# Reshaping a nanobody against a Streptomyces TlpA family protein

The starting design is a 118-residue nanobody set against a TlpA family protein disulfide reductase from Streptomyces. Nothing here is measured in a lab: the structures, and the effect of every change, come from computer predictions.

Target: MTDADGIVSVRKSDRTSAPELSGKDLRGSALDVRAAYRGKVVVVNFWGSWCPPCREEAKNLVRVSGQLAPRGVEFVGINTRDRPGPARAFEKDHGVPYRSLDDPTGKLLLRFPPGTLNPQTLPSTVVLDRNGKIAARRAGAISEAQLHKMIDPVIAEK

Starting nanobody: QVQLQESGGGLVQAGGSLRLSCAASGYTFGITAMGWYRQAPGKEREFVAAIDIFGDTSYADSVKGRFTISRDNAKNTVYLQMNSLKPEDTAVYYCAALKFGIGITAYWGQGTQVTVSS

The two are predicted to dock like this:
Amino acid sequence: MTDADGIVSVRKSDRTSAPELSGKDLRGSALDVRAAYRGKVVVVNFWGSWCPPCREEAKNLVRVSGQLAPRGVEFVGINTRDRPGPARAFEKDHGVPYRSLDDPTGKLLLRFPPGTLNPQTLPSTVVLDRNGKIAARRAGAISEAQLHKMIDPVIAEK
Amino acid sequence: QVQLQESGGGLVQAGGSLRLSCAASGYTFGITAMGWYRQAPGKEREFVAAIDIFGDTSYADSVKGRFTISRDNAKNTVYLQMNSLKPEDTAVYYCAALKFGIGITAYWGQGTQVTVSS
Repeated sequence: MTDADGIVSVRKSDRTSAPELSGKDLRGSALDVRAAYRGKVVVVNFWGSWCPPCREEAKNLVRVSGQLAPRGVEFVGINTRDRPGPARAFEKDHGVPYRSLDDPTGKLLLRFPPGTLNPQTLPSTVVLDRNGKIAARRAGAISEAQLHKMIDPVIAEK
Repeated sequence: QVQLQESGGGLVQAGGSLRLSCAASGYTFGITAMGWYRQAPGKEREFVAAIDIFGDTSYADSVKGRFTISRDNAKNTVYLQMNSLKPEDTAVYYCAALKFGIGITAYWGQGTQVTVSS
């Protein structure tokens, strides 16, 4: 169900598993989101360093990721249509504390079926519940209030 | 504008093989990745395989070791070699392409039916 903030939430009984999200991070190290963050609520953010709305939201993602880490929430980026050098510079400039997968051609973006993520819209944010299922999504730059609205209900689930 | 045309679907017995093709035409500059999805009756479309312009591939767990995606850059064509087919592979298979231009655009083919009988 889509609310007034453009947040699409999925009832727990209707959720489907996220696709496999694995590969090299921006520093060349292996990352498998499911294996690394088993049992956690995972916030997946699709972004590019060239993307002005991605810059606008970066501080919000950084703040909320710090606030929610003690509550079992992990953030991970998927850096698409970008290169590791500019992407790492973006991370440094904004103090991004979490890892991103390197997806320069959009191959990982394509793993999401139509209707679960719009590849034309960067940035986009997807929340995975503790069982790795897609619980919520939102296209466009996201505020701290919208992040909490999107993530907090999923945290409250056991 | 990009148009995608799948071919190679059909009826095959379990354990058999099929090779799907997808040809991209139109303004194909900027295509960075192509792939295959499938949709069984009453189910959502699910990812099968993708290949990018560098030849890097990825596969859904359910098809790893049985399906192989490949690309002919000269013809803007991708192939899906499907071996050791199972009845659960029965679905409409859709080609997809991702194109980088002003924005990021996904294109979809019309689909080709694959039916695996037991």

Residues are numbered sequentially along each chain, not by an antibody scheme.

The nanobody sits over the target's P104–P114 stretch, a short helix with flanking loops. Its T32, D52 and F54 gather around target T105, while framework residues Y37, R45, F47 and W108 cover the region from target L110 to P114. CDR3 lies against the helix and reaches target R81, P119 and L122.

Each candidate carries substitutions in the nanobody and is compared with the parent, the best design so far.

## 1. I102→L and A106→L

In CDR3, the backbone of I102 hydrogen-bonds to target R81, and A106 grazes target P119.

Computed binding goes up, and this candidate becomes the parent. L106 lightly touches target L110 and P119, a hydrophobic patch that may suit a larger side chain. Yet nanobody positions 102–104 all loosen their hold on target R81, so the contacts do not readily explain the gain.

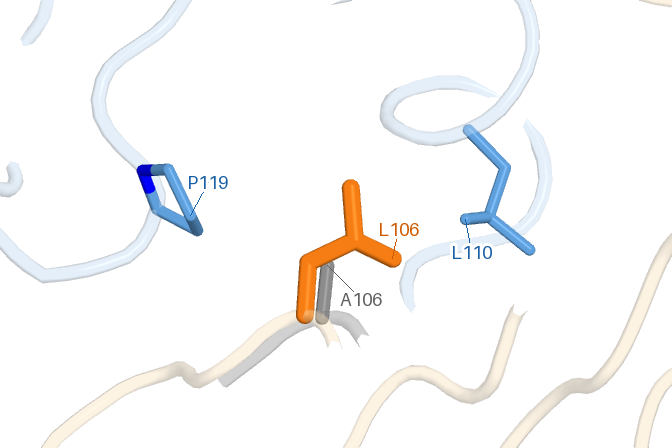
A106→L beside target L110 and P119, with the old side chain gray, the new one orange and target residues blue, as in all close-ups. These views use one predicted model apiece and draw its polar contacts as dashes; the text follows the consensus of the predictions, so the two can differ.

## 2. F100→P and L102→Y

F100, in CDR3, rests against target R81 and T105, while L102 only brushes R81.

Computed binding goes down, and the parent stays. Y102 reaches target W50 and backbone hydrogen bonds form to target R81, but P100 hardly meets the target. Losing the aromatic ring probably costs more than these additions return.

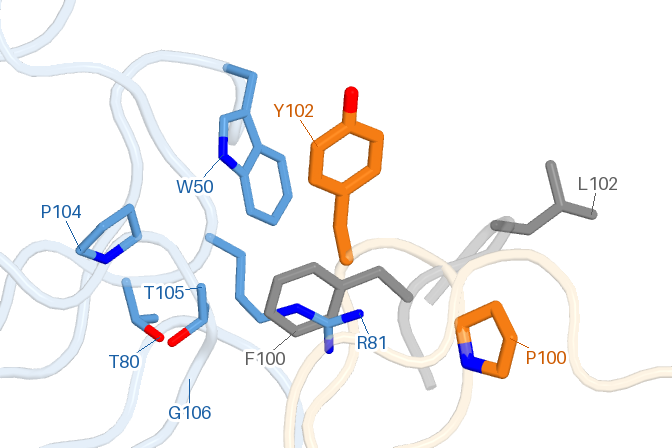
F100→P and L102→Y with target W50, R81 and P104–G106.

## 3. L98→Y and G103→R

L98 nestles against target G106 and L110. Further along CDR3, G103 skims target R81.

Computed binding falls sharply, leaving no reliable pose, and the candidate is dropped. Tyrosine may be too bulky so close to the helix, or arginine may restrict a loop shape that glycine allows.

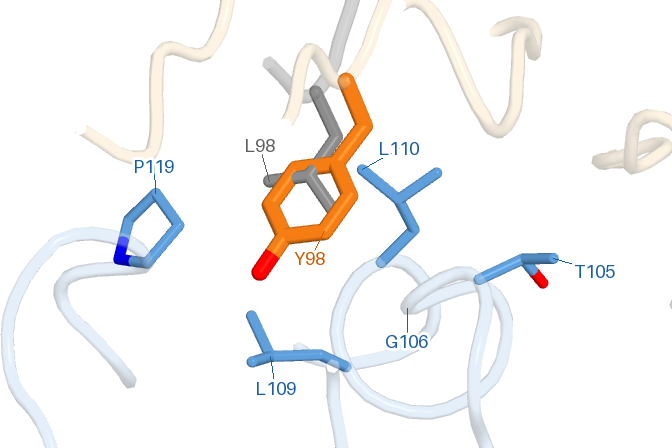
L98→Y near target G106, L109 and L110.

## 4. G101→S

G101 of CDR3 hydrogen-bonds to target R81 through its backbone.

Computed binding holds about level, so the parent is kept. Serine makes the same bond, as expected of a contact that needs no side chain.

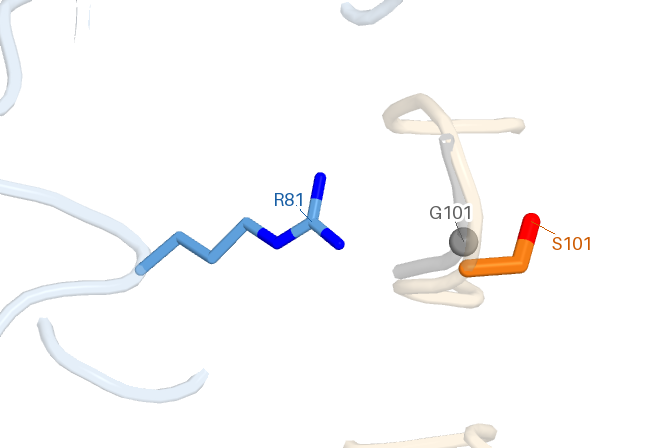
G101→S beside target R81.

## 5. S58→E

S58, in CDR2, touches target K107 and hydrogen-bonds to target R111.

Computed binding goes up, giving a new parent. E58 lies against both residues and forms salt bridges with them, while nanobody A33 and A50 settle onto target K107 and L110. The two basic residues sit a helical turn apart, and glutamate appears to have the charge and reach to serve both.

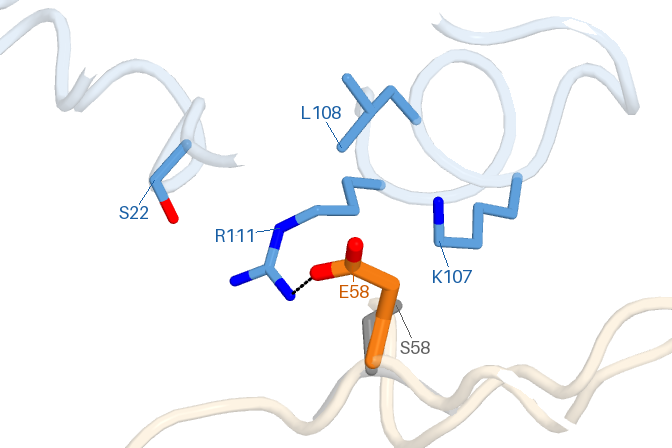
S58→E with target K107 and R111.

## 6. E58→P and Y59→L

E58 pairs with target K107 and R111, and the backbone of its neighbour Y59 bonds to R111.

Here computed binding goes down, and neither substitution is kept. L59 preserves the backbone bond, but P58 offers no charge. Nanobody D56 picks up a salt bridge to target K107, apparently too little to replace the glutamate's.

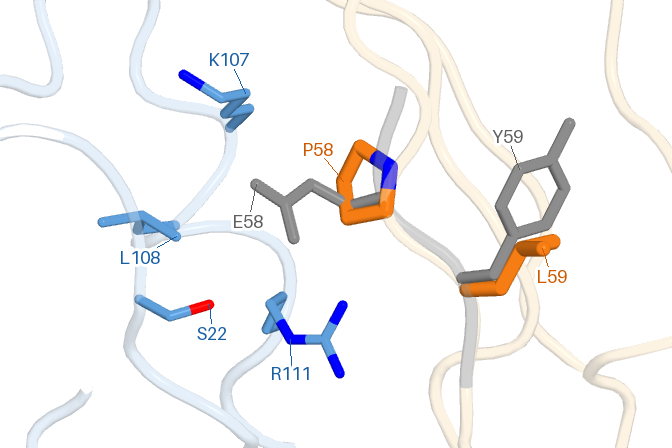
E58→P and Y59→L near target K107 and R111.

## 7. F29→G, F54→L and G103→R

F29, in CDR1, has no lasting target contact. F54, in CDR2, leans on target T105, and G103 skims target R81.

Computed binding goes up, and all three substitutions pass into the new parent. G29 stays clear of the target, L54 still covers T105, and R103 just reaches target R81 and Q120. These contacts offer no clear cause, and no single substitution can be credited. That R103 is tolerated does point toward Y98 as the trouble in candidate 3.

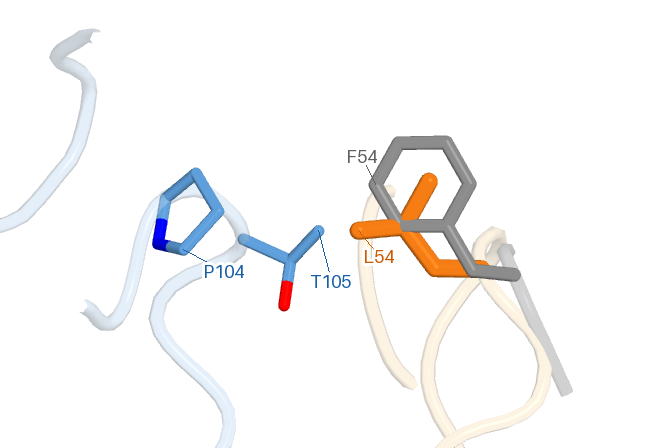
F54→L beside target P104 and T105.

## 8. A33→N and I104→T

A33, in CDR1, sits against target K107. I104, in CDR3, contacts target P119 and L122.

Computed binding drops steeply, with no dependable pose, and the parent remains. Both substitutions put polar groups where nonpolar ones met the target, and either could be responsible.

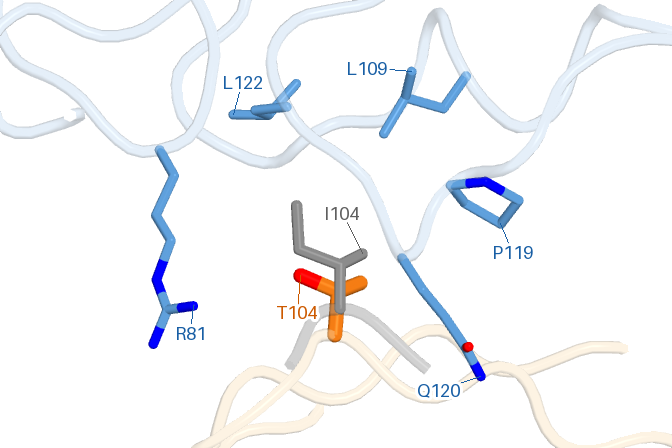
I104→T, laid onto the parent's pose, near target R81, P119 and L122.

## 9. A33→Q, D52→S and I104→L

A33 touches target K107, and I104 touches target P119 and L122. D52, in CDR2, hydrogen-bonds to target T105 and lies against K107.

Computed binding goes far down, and the candidate, which has no trustworthy pose, is discarded. Glutamine may crowd the helix, serine removes a negative charge near a lysine, and leucine reshapes a hydrophobic contact. Their effects cannot be separated.

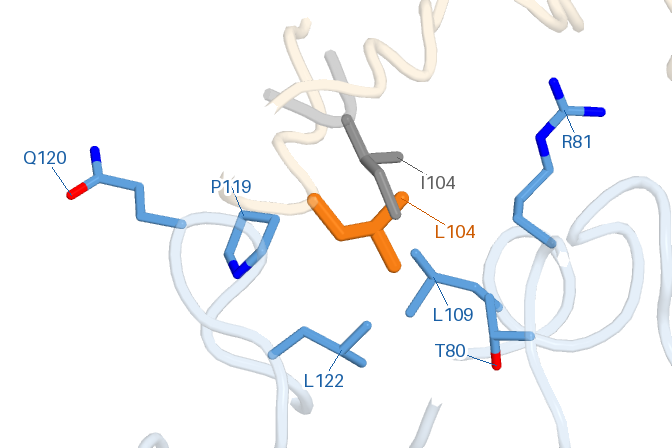
I104→L among target R81, L109, P119 and L122.

## 10. Y59→K, F100→M and I104→T

Y59 bonds to target R111 by its backbone, F100 spans target R81, P104 and T105, and I104 meets target P119 and L122.

Computed binding goes down, so the parent stands. K59 keeps the backbone bond, M100 loses P104, and T104 gives up L122 while hydrogen-bonding to R81. Thinner hydrophobic contact is a plausible cause. The pose survives T104, which casts suspicion on N33 in candidate 8.

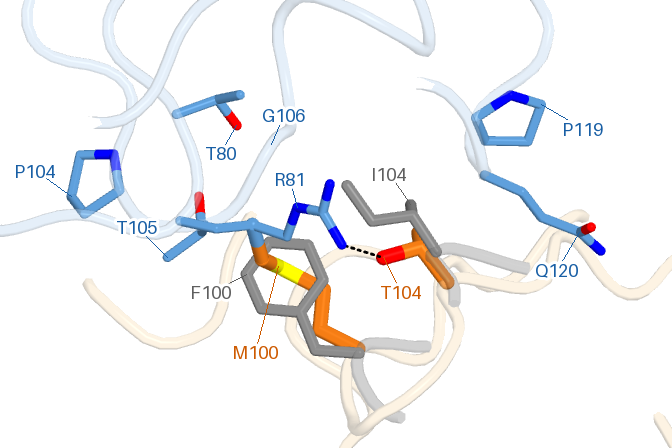
F100→M and I104→T with target R81, P104, T105 and P119.

## 11. A33→V, E58→D and L102→G

A33 rests on target K107, E58 bridges target K107 and R111, and L102 brushes target R81.

The result is lower computed binding and an unchanged parent. The shorter D58 pairs with R111 alone, and G102 still only brushes R81. V33 touches target T105, G106, K107 and L110, but nanobody F47 and A50 lose L110. Aspartate probably lacks the reach, and valine may displace its neighbours.

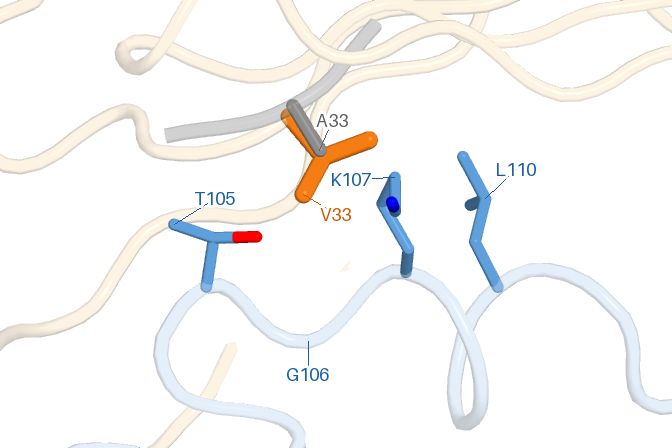
A33→V against target T105, G106, K107 and L110.

## 12. A33→V, L54→D and K99→E

A33 contacts target K107 and L54 covers target T105. K99, in CDR3, makes no regular contact.

Computed binding goes down, and the candidate is set aside. V33 again spreads along the helix as nanobody A50 loses target L110. D54 nearly leaves T105, and E99 finds no partner. Crowding at 33 or lost cover at 54 could explain the decline.

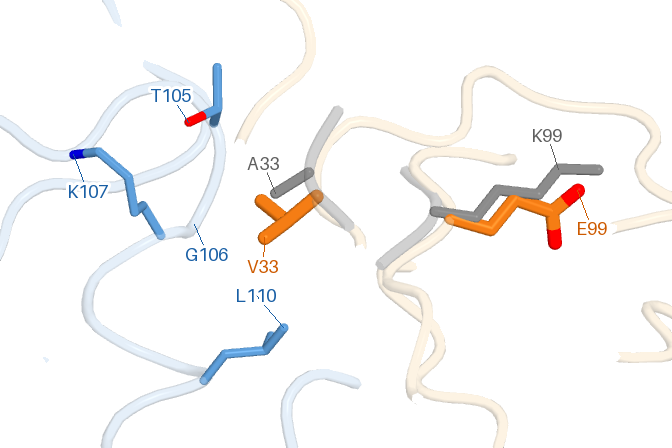
A33→V and K99→E, with target T105, G106, K107 and L110.

## 13. L54→M and L102→F

L54 lies on target T105, and L102 is at the fringe of target R81.

Computed binding is essentially unchanged, and the parent is retained. M54 and F102 reproduce the old contacts, suggesting that both sites accept various hydrophobic side chains.

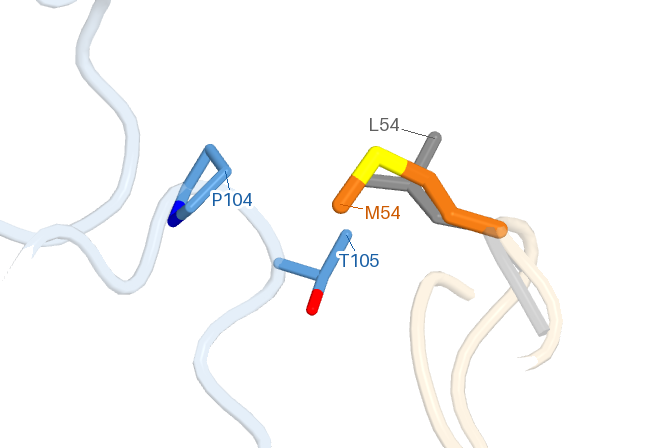
L54→M beside target P104 and T105.

## 14. T32→A and Y59→R

T32, in CDR1, touches target T105 and hydrogen-bonds to its backbone. The backbone of Y59 bonds to target R111.

Computed binding goes down, and the parent carries on. R59 keeps its bond, whereas A32 still touches T105 but has no hydroxyl to bond with. That loss is a likely cause, though added positive charge near target R111 may contribute.

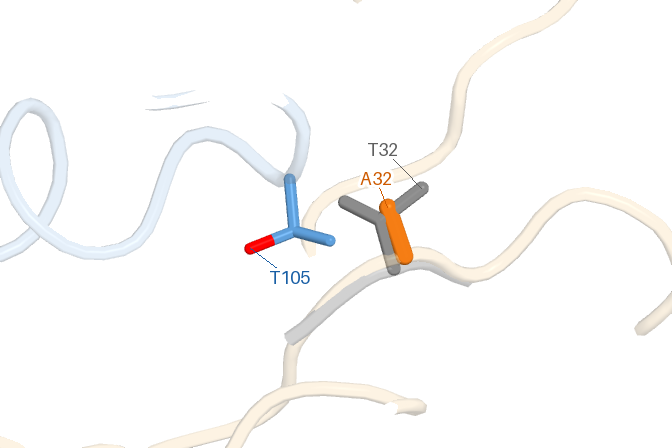
T32→A beside target T105.

## 15. F100→Q

The ring of F100 lies across target R81, P104 and T105.

With this substitution alone, computed binding goes down, so phenylalanine stays. Q100 still contacts R81 and hydrogen-bonds to the backbone of T105, but loses P104. A broad, flat ring seems to suit this surface better, consistent with the proline and methionine candidates.

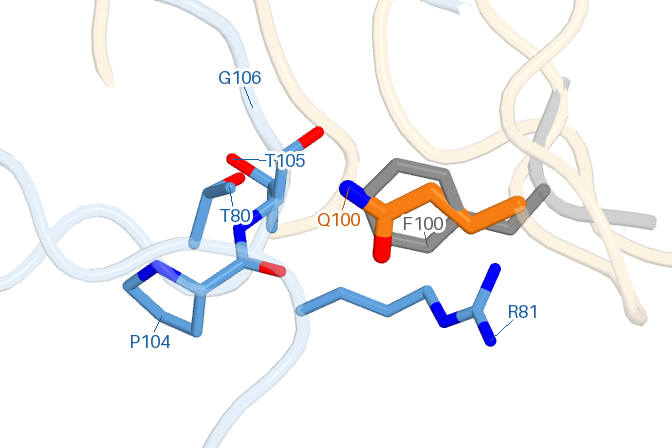
F100→Q with target R81, P104 and T105.

## 16. Y59→L

Y59 holds target R111 through a backbone hydrogen bond.

Computed binding stays about the same, and the parent is not replaced. Leucine keeps the bond, so the ring appears dispensable. This implicates E58→P in the decline of candidate 6.

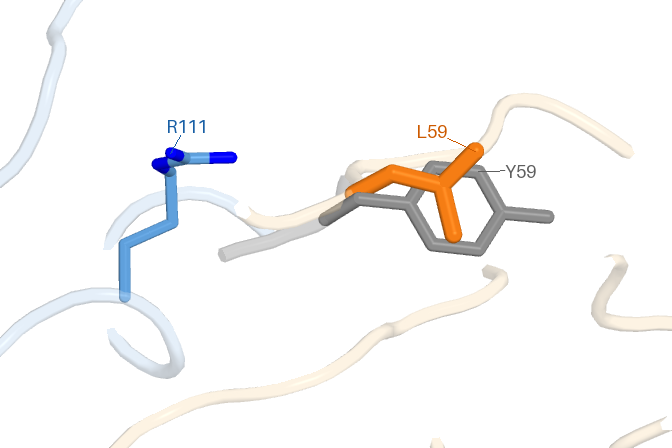
Y59→L beside target R111.

## The resulting design

Candidate 7 is the best overall, with a confidently modelled interface and computed binding far above the start. It carries F29→G, F54→L, S58→E, I102→L, G103→R and A106→L.

Final nanobody: QVQLQESGGGLVQAGGSLRLSCAASGYTGGITAMGWYRQAPGKEREFVAAIDILGDTEYADSVKGRFTISRDNAKNTVYLQMNSLKPEDTAVYYCAALKFGLRITLYWGQGTQVTVSS

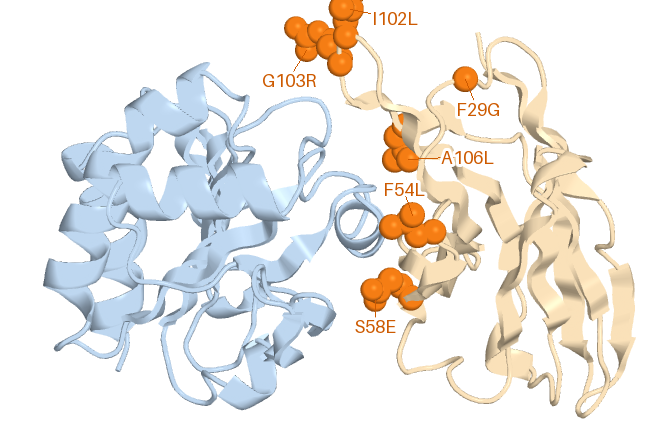
The final complex, with the target pale blue, the nanobody pale orange and side chains that differ from the start as orange spheres.

## What this target wants

The predictions favor glutamate at nanobody position 58, long enough to pair with both target K107 and R111, and phenylalanine at 100, across target R81, P104 and T105. Single substitutions support both choices.

Less directly, they favor hydrogen-bonding T32 and D52 and a hydrophobic residue at 54 around target T105, a small alanine at 33 and leucine at 98 against the helix, and isoleucine at 104 on target P119 and L122. Framework Y37, R45, F47 and W108 remain in contact, though untested. Positions 59 and 101 bond through the backbone and tolerate some change, as does the peripheral 102.

The changes to avoid are shortening or neutralizing E58 and removing the ring at 100. Larger residues at 33 or 98 also look risky, although they appear only alongside other substitutions. Extra contacts alone do not ensure better computed binding.